Student: The target is phosphoribosylpyrophosphate synthetase from Bacteroidota, possibly just one domain of it.
Target sequence: MITYTTLSEAINDLTKRGYTENFNIESDCIVCADNKIRLKPDEFEIDEVYRFQEMSDLDNESILYAISSEVNKIKGLLVNAYGIYSDTATTELVRKLGQKDK
Starting antibody, heavy and light variable chains, each numbered sequentially: VH: QVQLQESGPGLVKPSETLSVTCTVSGGSSNLDYQTFGWIRQPPGKGLEWIGSILVGINANYNPSLKSRVTISVDTSKNQFSLKLSSVTAADTAVYYCARIVTESSDDHPLLMSQVVSHWGQGTLVTVSS VL: DIQMTQSPSTLSASVGDSVTITCRASQSISNLLAWYQQKPGKAPKLLIYKASTLLSGVPSRFSGSGSGTEFTLTISSLQPDDFATYYCQQGIYNQITFGQGTKLEIK
Every structure here is computed, and every outcome is a predicted change in binding, not a measured one. First step: asparagine in place of heavy Ser104, in CDR-H3. Is the effect on predicted affinity positive, negative, or null?

Tutor: Negative, and by a wide margin, so the parent stays as it was. Heavy Ser104 bonds to the target's Glu61 twice, once through its backbone and once through its side chain. Asn104 keeps a side-chain hydrogen bond and packs against Glu61, but the backbone bond is gone. Light Leu55 gains packing on the target's Leu58, which doesn't compensate. Asparagine is larger than serine, so it may not fit as closely here, though one lost bond seems little for so large a drop.

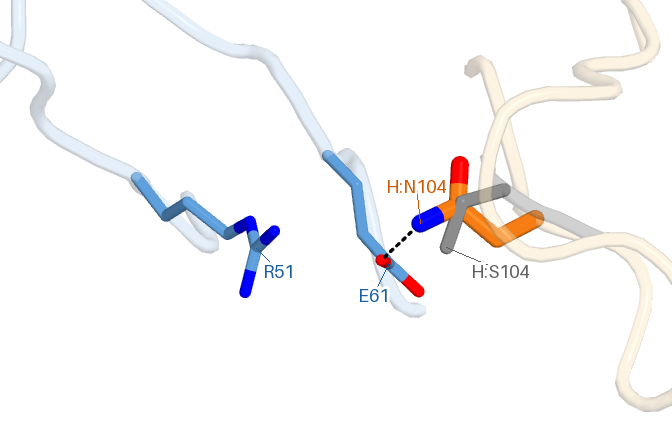
Close-up of asparagine in place of heavy Ser104, with the old side chain gray, the new one orange, and the target's Arg51 and Glu61 blue. In every panel, a dashed line is a polar contact in that particular model; the text goes by what most predictions agree on, which may be fewer bonds.

Student: Next step, three edits on the same parent: histidine in place of heavy Tyr33 in CDR-H1, alanine in place of heavy Val101 in CDR-H3, and leucine in place of light Ile96 in CDR-L3. Is this variant predicted to be a stronger binder than the parent?

Tutor: No, roughly equivalent, so the parent is kept. His33 still packs on the target's Ser8 and Ile11, as Tyr33 does, and adds a hydrogen bond to Ser8. Ala101 holds the same neighbors as valine, Leu58 and Asn60. Light residue 96 has no steady contact either way. Elsewhere, heavy Ile57 gains packing on Asn22, while heavy Glu103 packs on Asp59 and comes close to Glu61. That crowding of negative charges may offset the gains.

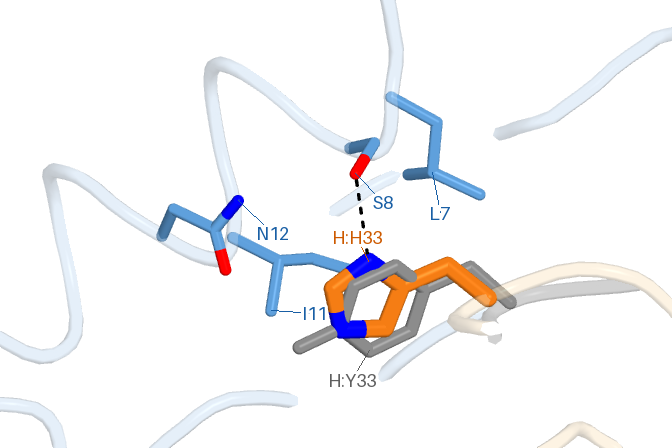
Close-up of histidine in place of heavy Tyr33, with the target's Leu7, Ser8, Ile11 and Asn12.

Student: Now lysine in place of heavy Thr102 and valine in place of heavy Ser117, both in CDR-H3. What's the effect on predicted binding to the target?

Tutor: Negative, strongly so, and neither edit is carried forward. Lys102 keeps the backbone bonds to the target's Asn60 and Glu61 and packs on Asn80 as well as Tyr82. Val117 packs on Leu58, which Ser117 only grazes. Heavy Arg99 even gains a salt bridge with Asp57. The visible loss is the salt bridge between light Lys50 and Glu61. A second lysine in that neighborhood may disturb the first, since like charges repel, but the contacts don't account for the size of the drop, and the two edits can't be separated.

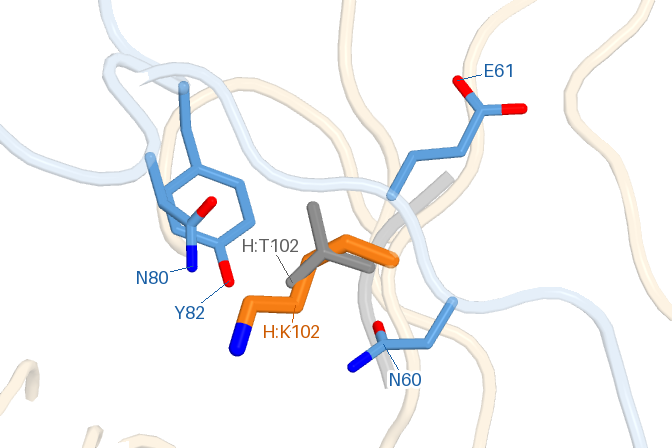
Close-up of lysine in place of heavy Thr102, with the target's Asn60, Glu61, Asn80 and Tyr82.

Student: I'm working through a panel of designs and would value your view on this one: histidine in place of heavy Tyr33 again, now with glycine in place of heavy Leu111 in CDR-H3 and glutamine in place of light Asn94 in CDR-L3. Is it predicted to stick better to the target?

Tutor: Yes, predicted binding improves, and this variant becomes the parent. His33 again bonds to Ser8 while packing on Ser8 and Ile11. Light Asn94 only packs on the target's Tyr82; Gln94 keeps that and adds hydrogen bonds to Asn24 and to the backbone of Ile25. Heavy residue 111 has no steady contact before or after. Heavy Ile57 also gains packing on Ile11 and Asn22, and heavy Asn60 bonds to Asn24. Glutamine's extra length plausibly helps it reach those partners, but the three edits share the credit.

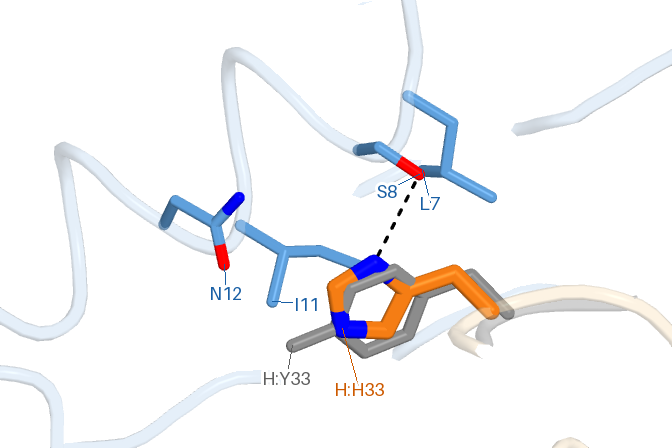
Close-up of histidine in place of heavy Tyr33, with the target's Leu7, Ser8, Ile11 and Asn12.

Student: On that new parent: isoleucine in place of heavy Thr102, aspartate in place of light Gly91 in CDR-L3, and asparagine in place of light Gln94, which restores the starting residue there. Does predicted binding drop?

Tutor: Yes, it drops, and the parent stands. Ile102 keeps its backbone bonds to Asn60 and Glu61 and packs on Glu61 and Tyr82, but loses the side-chain hydrogen bond to Glu61's backbone. Asn94 still packs on Tyr82 without the bonds to Asn24 and Ile25. Asp91 merely grazes Tyr82, Gly83 and Ile84, and light Tyr93 loses its packing on Gly83. Lost hydrogen bonding is a likely contributor, since isoleucine's side chain can't form any, but the edits came together.

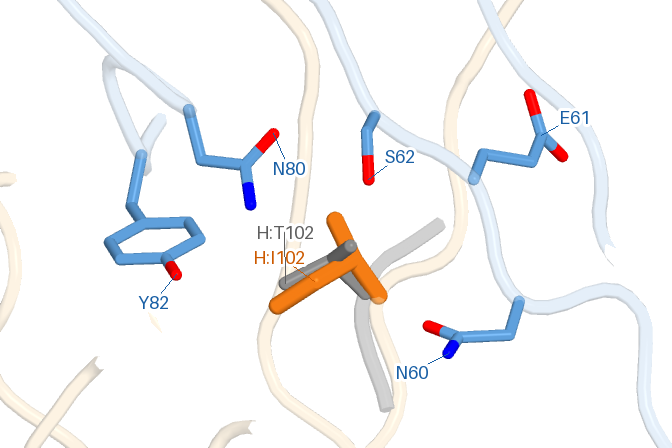
Close-up of isoleucine in place of heavy Thr102, with the target's Asn60, Glu61, Ser62, Asn80 and Tyr82.

Student: Next, phenylalanine in place of heavy Leu54 in CDR-H2 and leucine in place of heavy Pro109 in CDR-H3. Is the effect on predicted affinity positive, negative, or null?

Tutor: Negative, so both edits are dropped. Phe54 does gain contact, packing on the target's Leu7 as well as Val79. Pro109 lies lightly against Arg51, whereas Leu109 lies just as lightly near Gly98 and Asp101. The clearer cost is next door, where heavy Leu110 loses its packing on Val94 and Leu97. Heavy Asn58 gains a bond to Asn24 as heavy Asn60 loses one. The lost greasy packing may explain the result, though which edit causes it is unresolved.

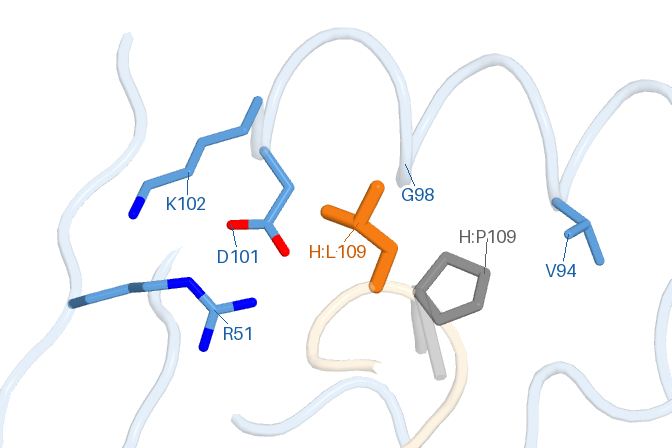
Close-up of leucine in place of heavy Pro109, with the target's Arg51, Val94, Gly98, Asp101 and Lys102.

Student: A single edit this time: methionine in place of heavy Gln114 in CDR-H3. Is it predicted to be a stronger binder than the parent?

Tutor: Yes, stronger, and it becomes the new parent. Both side chains pack on the target's Tyr82, so the contact is the same but its character differs: nonpolar methionine probably suits an aromatic ring better than polar glutamine. Around it, light Ile92 gains a backbone-to-backbone bond with Gly83, while heavy Asn60 and light Gln94 each lose their bond to Asn24. With only one edit made, the predicted gain belongs to it.

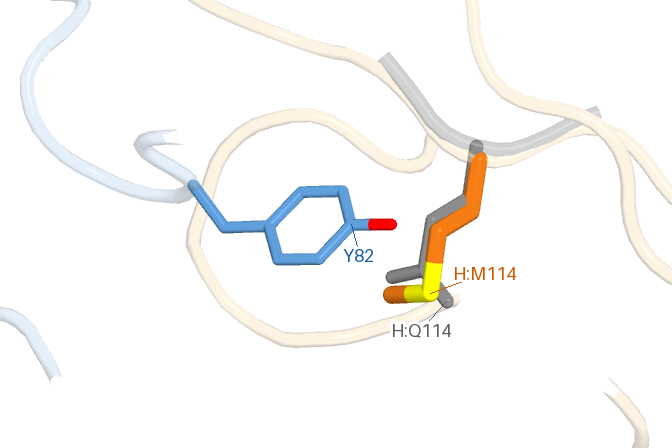
Close-up of methionine in place of heavy Gln114, with the target's Tyr82.

Student: Now isoleucine in place of heavy Leu110, tyrosine in place of heavy Met114, and tyrosine in place of light Gly91. What's the effect on predicted binding?

Tutor: Negative, and heavily; the parent remains. In that parent, Leu110 packs on the target's Val94, Leu97 and Gly98, Met114 packs on Tyr82, and light Gly91 just grazes Tyr82. The model can't place this variant on the target reliably, so there are no new contacts to compare. Two added tyrosines may be too bulky near Tyr82, but nothing here shows which edit does the damage.

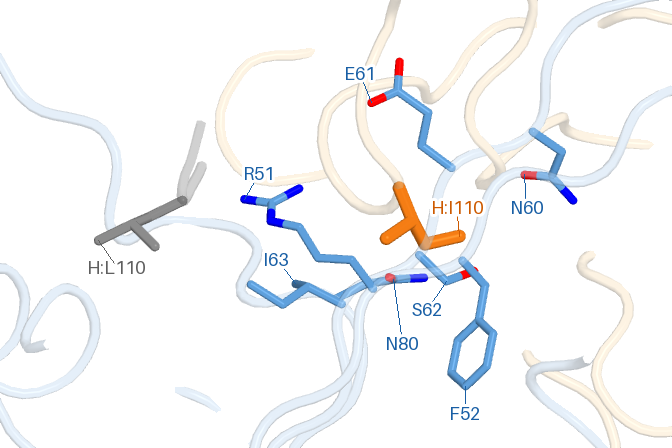
Close-up of isoleucine in place of heavy Leu110, the variant laid onto the earlier design's pose, with the target's Arg51, Phe52, Asn60, Glu61, Ser62, Ile63 and Asn80.

Student: Next, isoleucine in place of heavy Leu54 and proline in place of light Gln95 in CDR-L3. Would you expect this to make the binder stick better to the target?

Tutor: Yes, the prediction improves, and both edits are carried forward. Directly, little changes: Ile54 packs on Val79 as leucine does, and light residue 95 has no steady contact before or after. Elsewhere, heavy Asn58 gains a side-chain bond to Phe23's backbone, Asn60 packs on Tyr82, and framework Lys66 forms a salt bridge with Glu26. Against that, heavy Met112 loses packing on Tyr82, light Ile92 its bond to Gly83, and light Gln94 its bond to Ile25's backbone. Gains and losses are mixed, so the contacts don't settle why it improves.

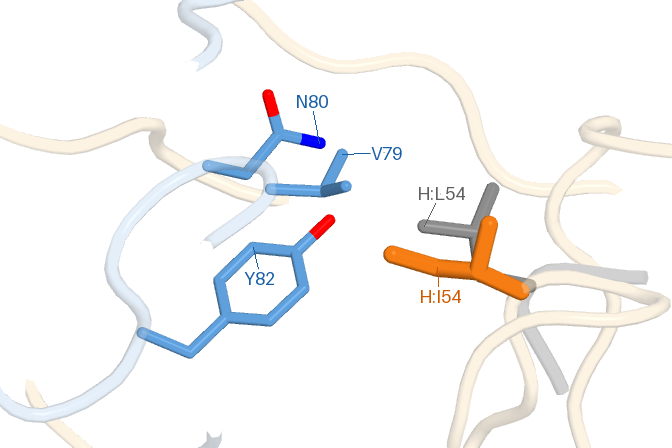
Close-up of isoleucine in place of heavy Leu54, with the target's Val79, Asn80 and Tyr82.

Student: On this parent: serine in place of heavy Asn60 in CDR-H2, glycine in place of heavy Ser117, and arginine in place of light Gln94. Does predicted binding drop?

Tutor: Yes, it drops, and the parent is unchanged. Ser60 loses the packing on Tyr82 that Asn60 had, plausibly because serine is smaller. Arg94 still packs on Tyr82 and adds a side-chain bond to its backbone, while residue 117 grazes Leu58 either way. Heavy Ile57 gains Val79 and light Tyr93 gains Ser86, but heavy Leu110 loses its backbone bond to Tyr65 and its packing on Ile84. No single edit can be blamed.

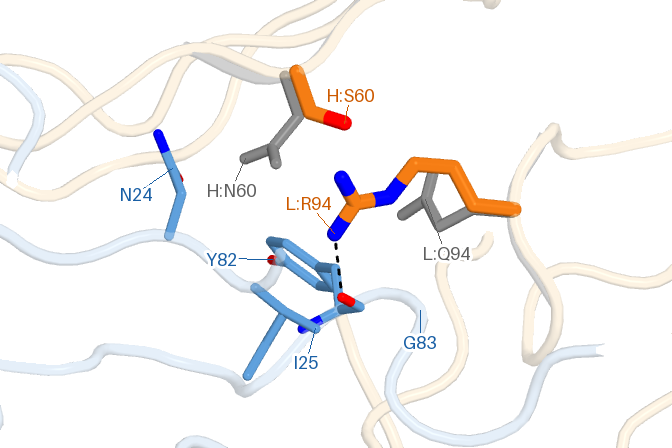
Close-up of arginine in place of light Gln94 and serine in place of heavy Asn60, with the target's Asn24, Ile25, Tyr82 and Gly83.

Student: Then tyrosine in place of heavy Arg99 and threonine in place of heavy Val101, both in CDR-H3. Is the effect on predicted affinity positive, negative, or null?

Tutor: Null, or close to it, so the parent stays. Arg99 lightly touches the target's Asp57, and Tyr99 lightly touches Asn60. Thr101 packs on Leu58 and Asn60 just as valine does, perhaps because the two are similar in size. Heavy Leu110 swaps packing on Ile84 for Asp101, light Tyr93 gains Ser86, and the salt bridge between heavy Lys66 and Glu26 disappears without a predicted penalty overall.

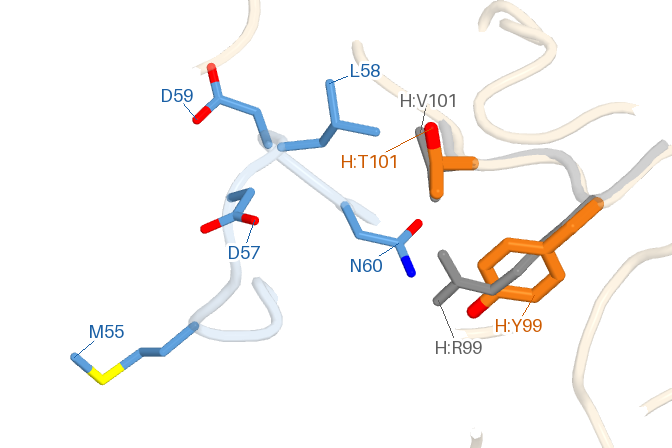
Close-up of threonine in place of heavy Val101 and tyrosine in place of heavy Arg99, with the target's Met55, Asp57, Leu58, Asp59 and Asn60.

Student: A lone edit: leucine in place of heavy His108 in CDR-H3. Is it predicted to be a stronger binder than the parent?

Tutor: No, about equivalent, and the parent keeps His108. Histidine and leucine both pack on the target's Tyr85, and no other contact shifts. Either side chain seems to offer enough surface to cover that ring.

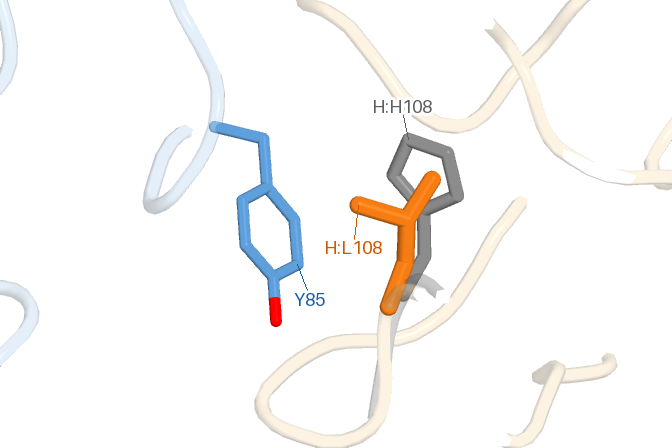
Close-up of leucine in place of heavy His108, with the target's Tyr85.

Student: Now serine in place of heavy Val101, aspartate in place of heavy His108, and valine in place of light Ile92 in CDR-L3. What's the effect on predicted binding?

Tutor: Negative, so none of the three is kept. Ser101 still packs on Leu58, but trades packing on Asn60 for a side-chain bond to its backbone. Asp108 replaces packing on Tyr85 with a hydrogen bond, and Val92 packs on Tyr85 as isoleucine does. Heavy Glu103 gains contacts with Leu58 and Asp59, and Ile57 with Val79. Meanwhile heavy Thr102 loses its bonds to Asn60, and Lys66 its salt bridge with Glu26. Swapping packing for polar contacts may be a poor trade here, but the edits can't be told apart.

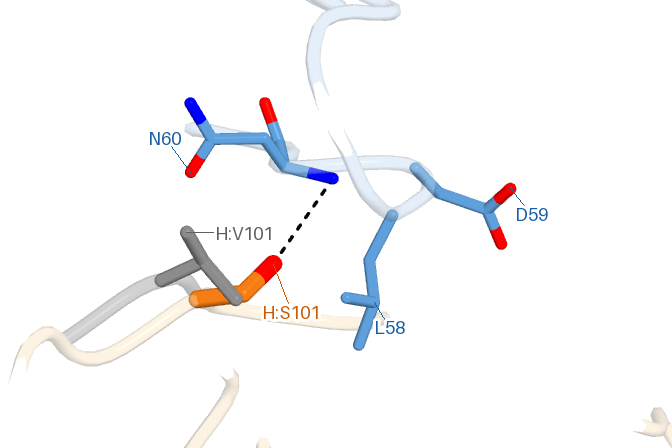
Close-up of serine in place of heavy Val101, with the target's Leu58, Asp59 and Asn60.

Student: Next, alanine in place of heavy Gly111. Is this one predicted to stick better to the target?

Tutor: No, predicted binding stays roughly where it was, and glycine is retained. Gly111 sits lightly against Ile63, Asn80, Ala81, Ile84 and Tyr85; Ala111 packs more firmly on Ala81 and Tyr85. Alanine adds only a small nonpolar group, which may be too little to matter.

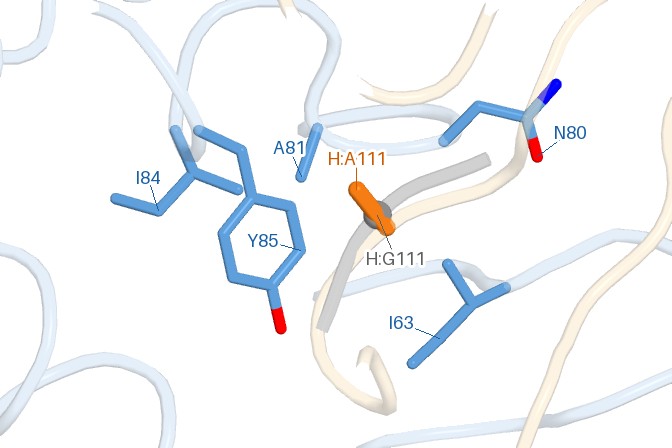
Close-up of alanine in place of heavy Gly111, with the target's Ile63, Asn80, Ala81, Ile84 and Tyr85.

Student: And asparagine in place of heavy Asp32, in CDR-H1: does predicted binding drop?

Tutor: No, it holds steady, and the parent keeps Asp32. Both residues only skim the target's Ser8. With so little contact, removing the negative charge probably has little to act on.

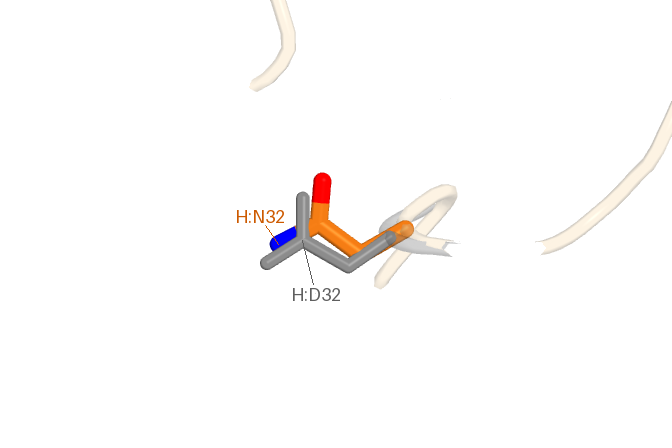
Close-up of asparagine in place of heavy Asp32, where no target residue is close enough to be drawn.

Student: So which design comes out best overall?

Tutor: The parent from the step that brought in heavy Ile54 and light Pro95. It also carries heavy His33, Gly111 and Met114 and light Gln94, and it is predicted to bind far better than the start.
Best design: VH: QVQLQESGPGLVKPSETLSVTCTVSGGSSNLDHQTFGWIRQPPGKGLEWIGSIIVGINANYNPSLKSRVTISVDTSKNQFSLKLSSVTAADTAVYYCARIVTESSDDHPLGMSMVVSHWGQGTLVTVSS VL: DIQMTQSPSTLSASVGDSVTITCRASQSISNLLAWYQQKPGKAPKLLIYKASTLLSGVPSRFSGSGSGTEFTLTISSLQPDDFATYYCQQGIYQPITFGQGTKLEIK

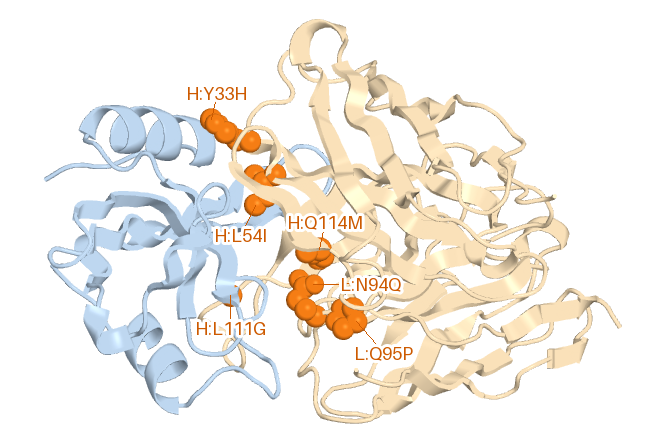
The whole final complex, target pale blue and binder pale orange, with side chains that differ from the start as orange spheres.

Student: What does this target want from a binder, then?

Tutor: The predictions favor a CDR-H3 that lies along the target's Asn60 and Glu61 and buries nonpolar side chains beside them. Keep heavy Ser104: asparagine alone costs a great deal. Keep Thr102, which bonds to Asn60 and Glu61; lysine and isoleucine both appear only in losing combinations. Heavy 114 wants a nonpolar side chain on Tyr82, and methionine earns that on its own. Leu110 fills a greasy patch at Val94 and Leu97, and the variant with isoleucine there does badly, though in company.

Around that core, small residues such as valine, alanine or threonine seem to serve at heavy 101, with serine doubtful. Heavy 108 accepts histidine or leucine against Tyr85, while aspartate is suspect. Light 94 favors glutamine, since asparagine and arginine both come with losses, and heavy 33 suits histidine beside Ser8; neither is proven alone. At heavy 54, isoleucine looks safer than phenylalanine. Light Lys50 pairs sensibly with Glu61, so avoid adding negative charge near there. Heavy 32 and 111 matter little to the predictions, at least for the swaps tried.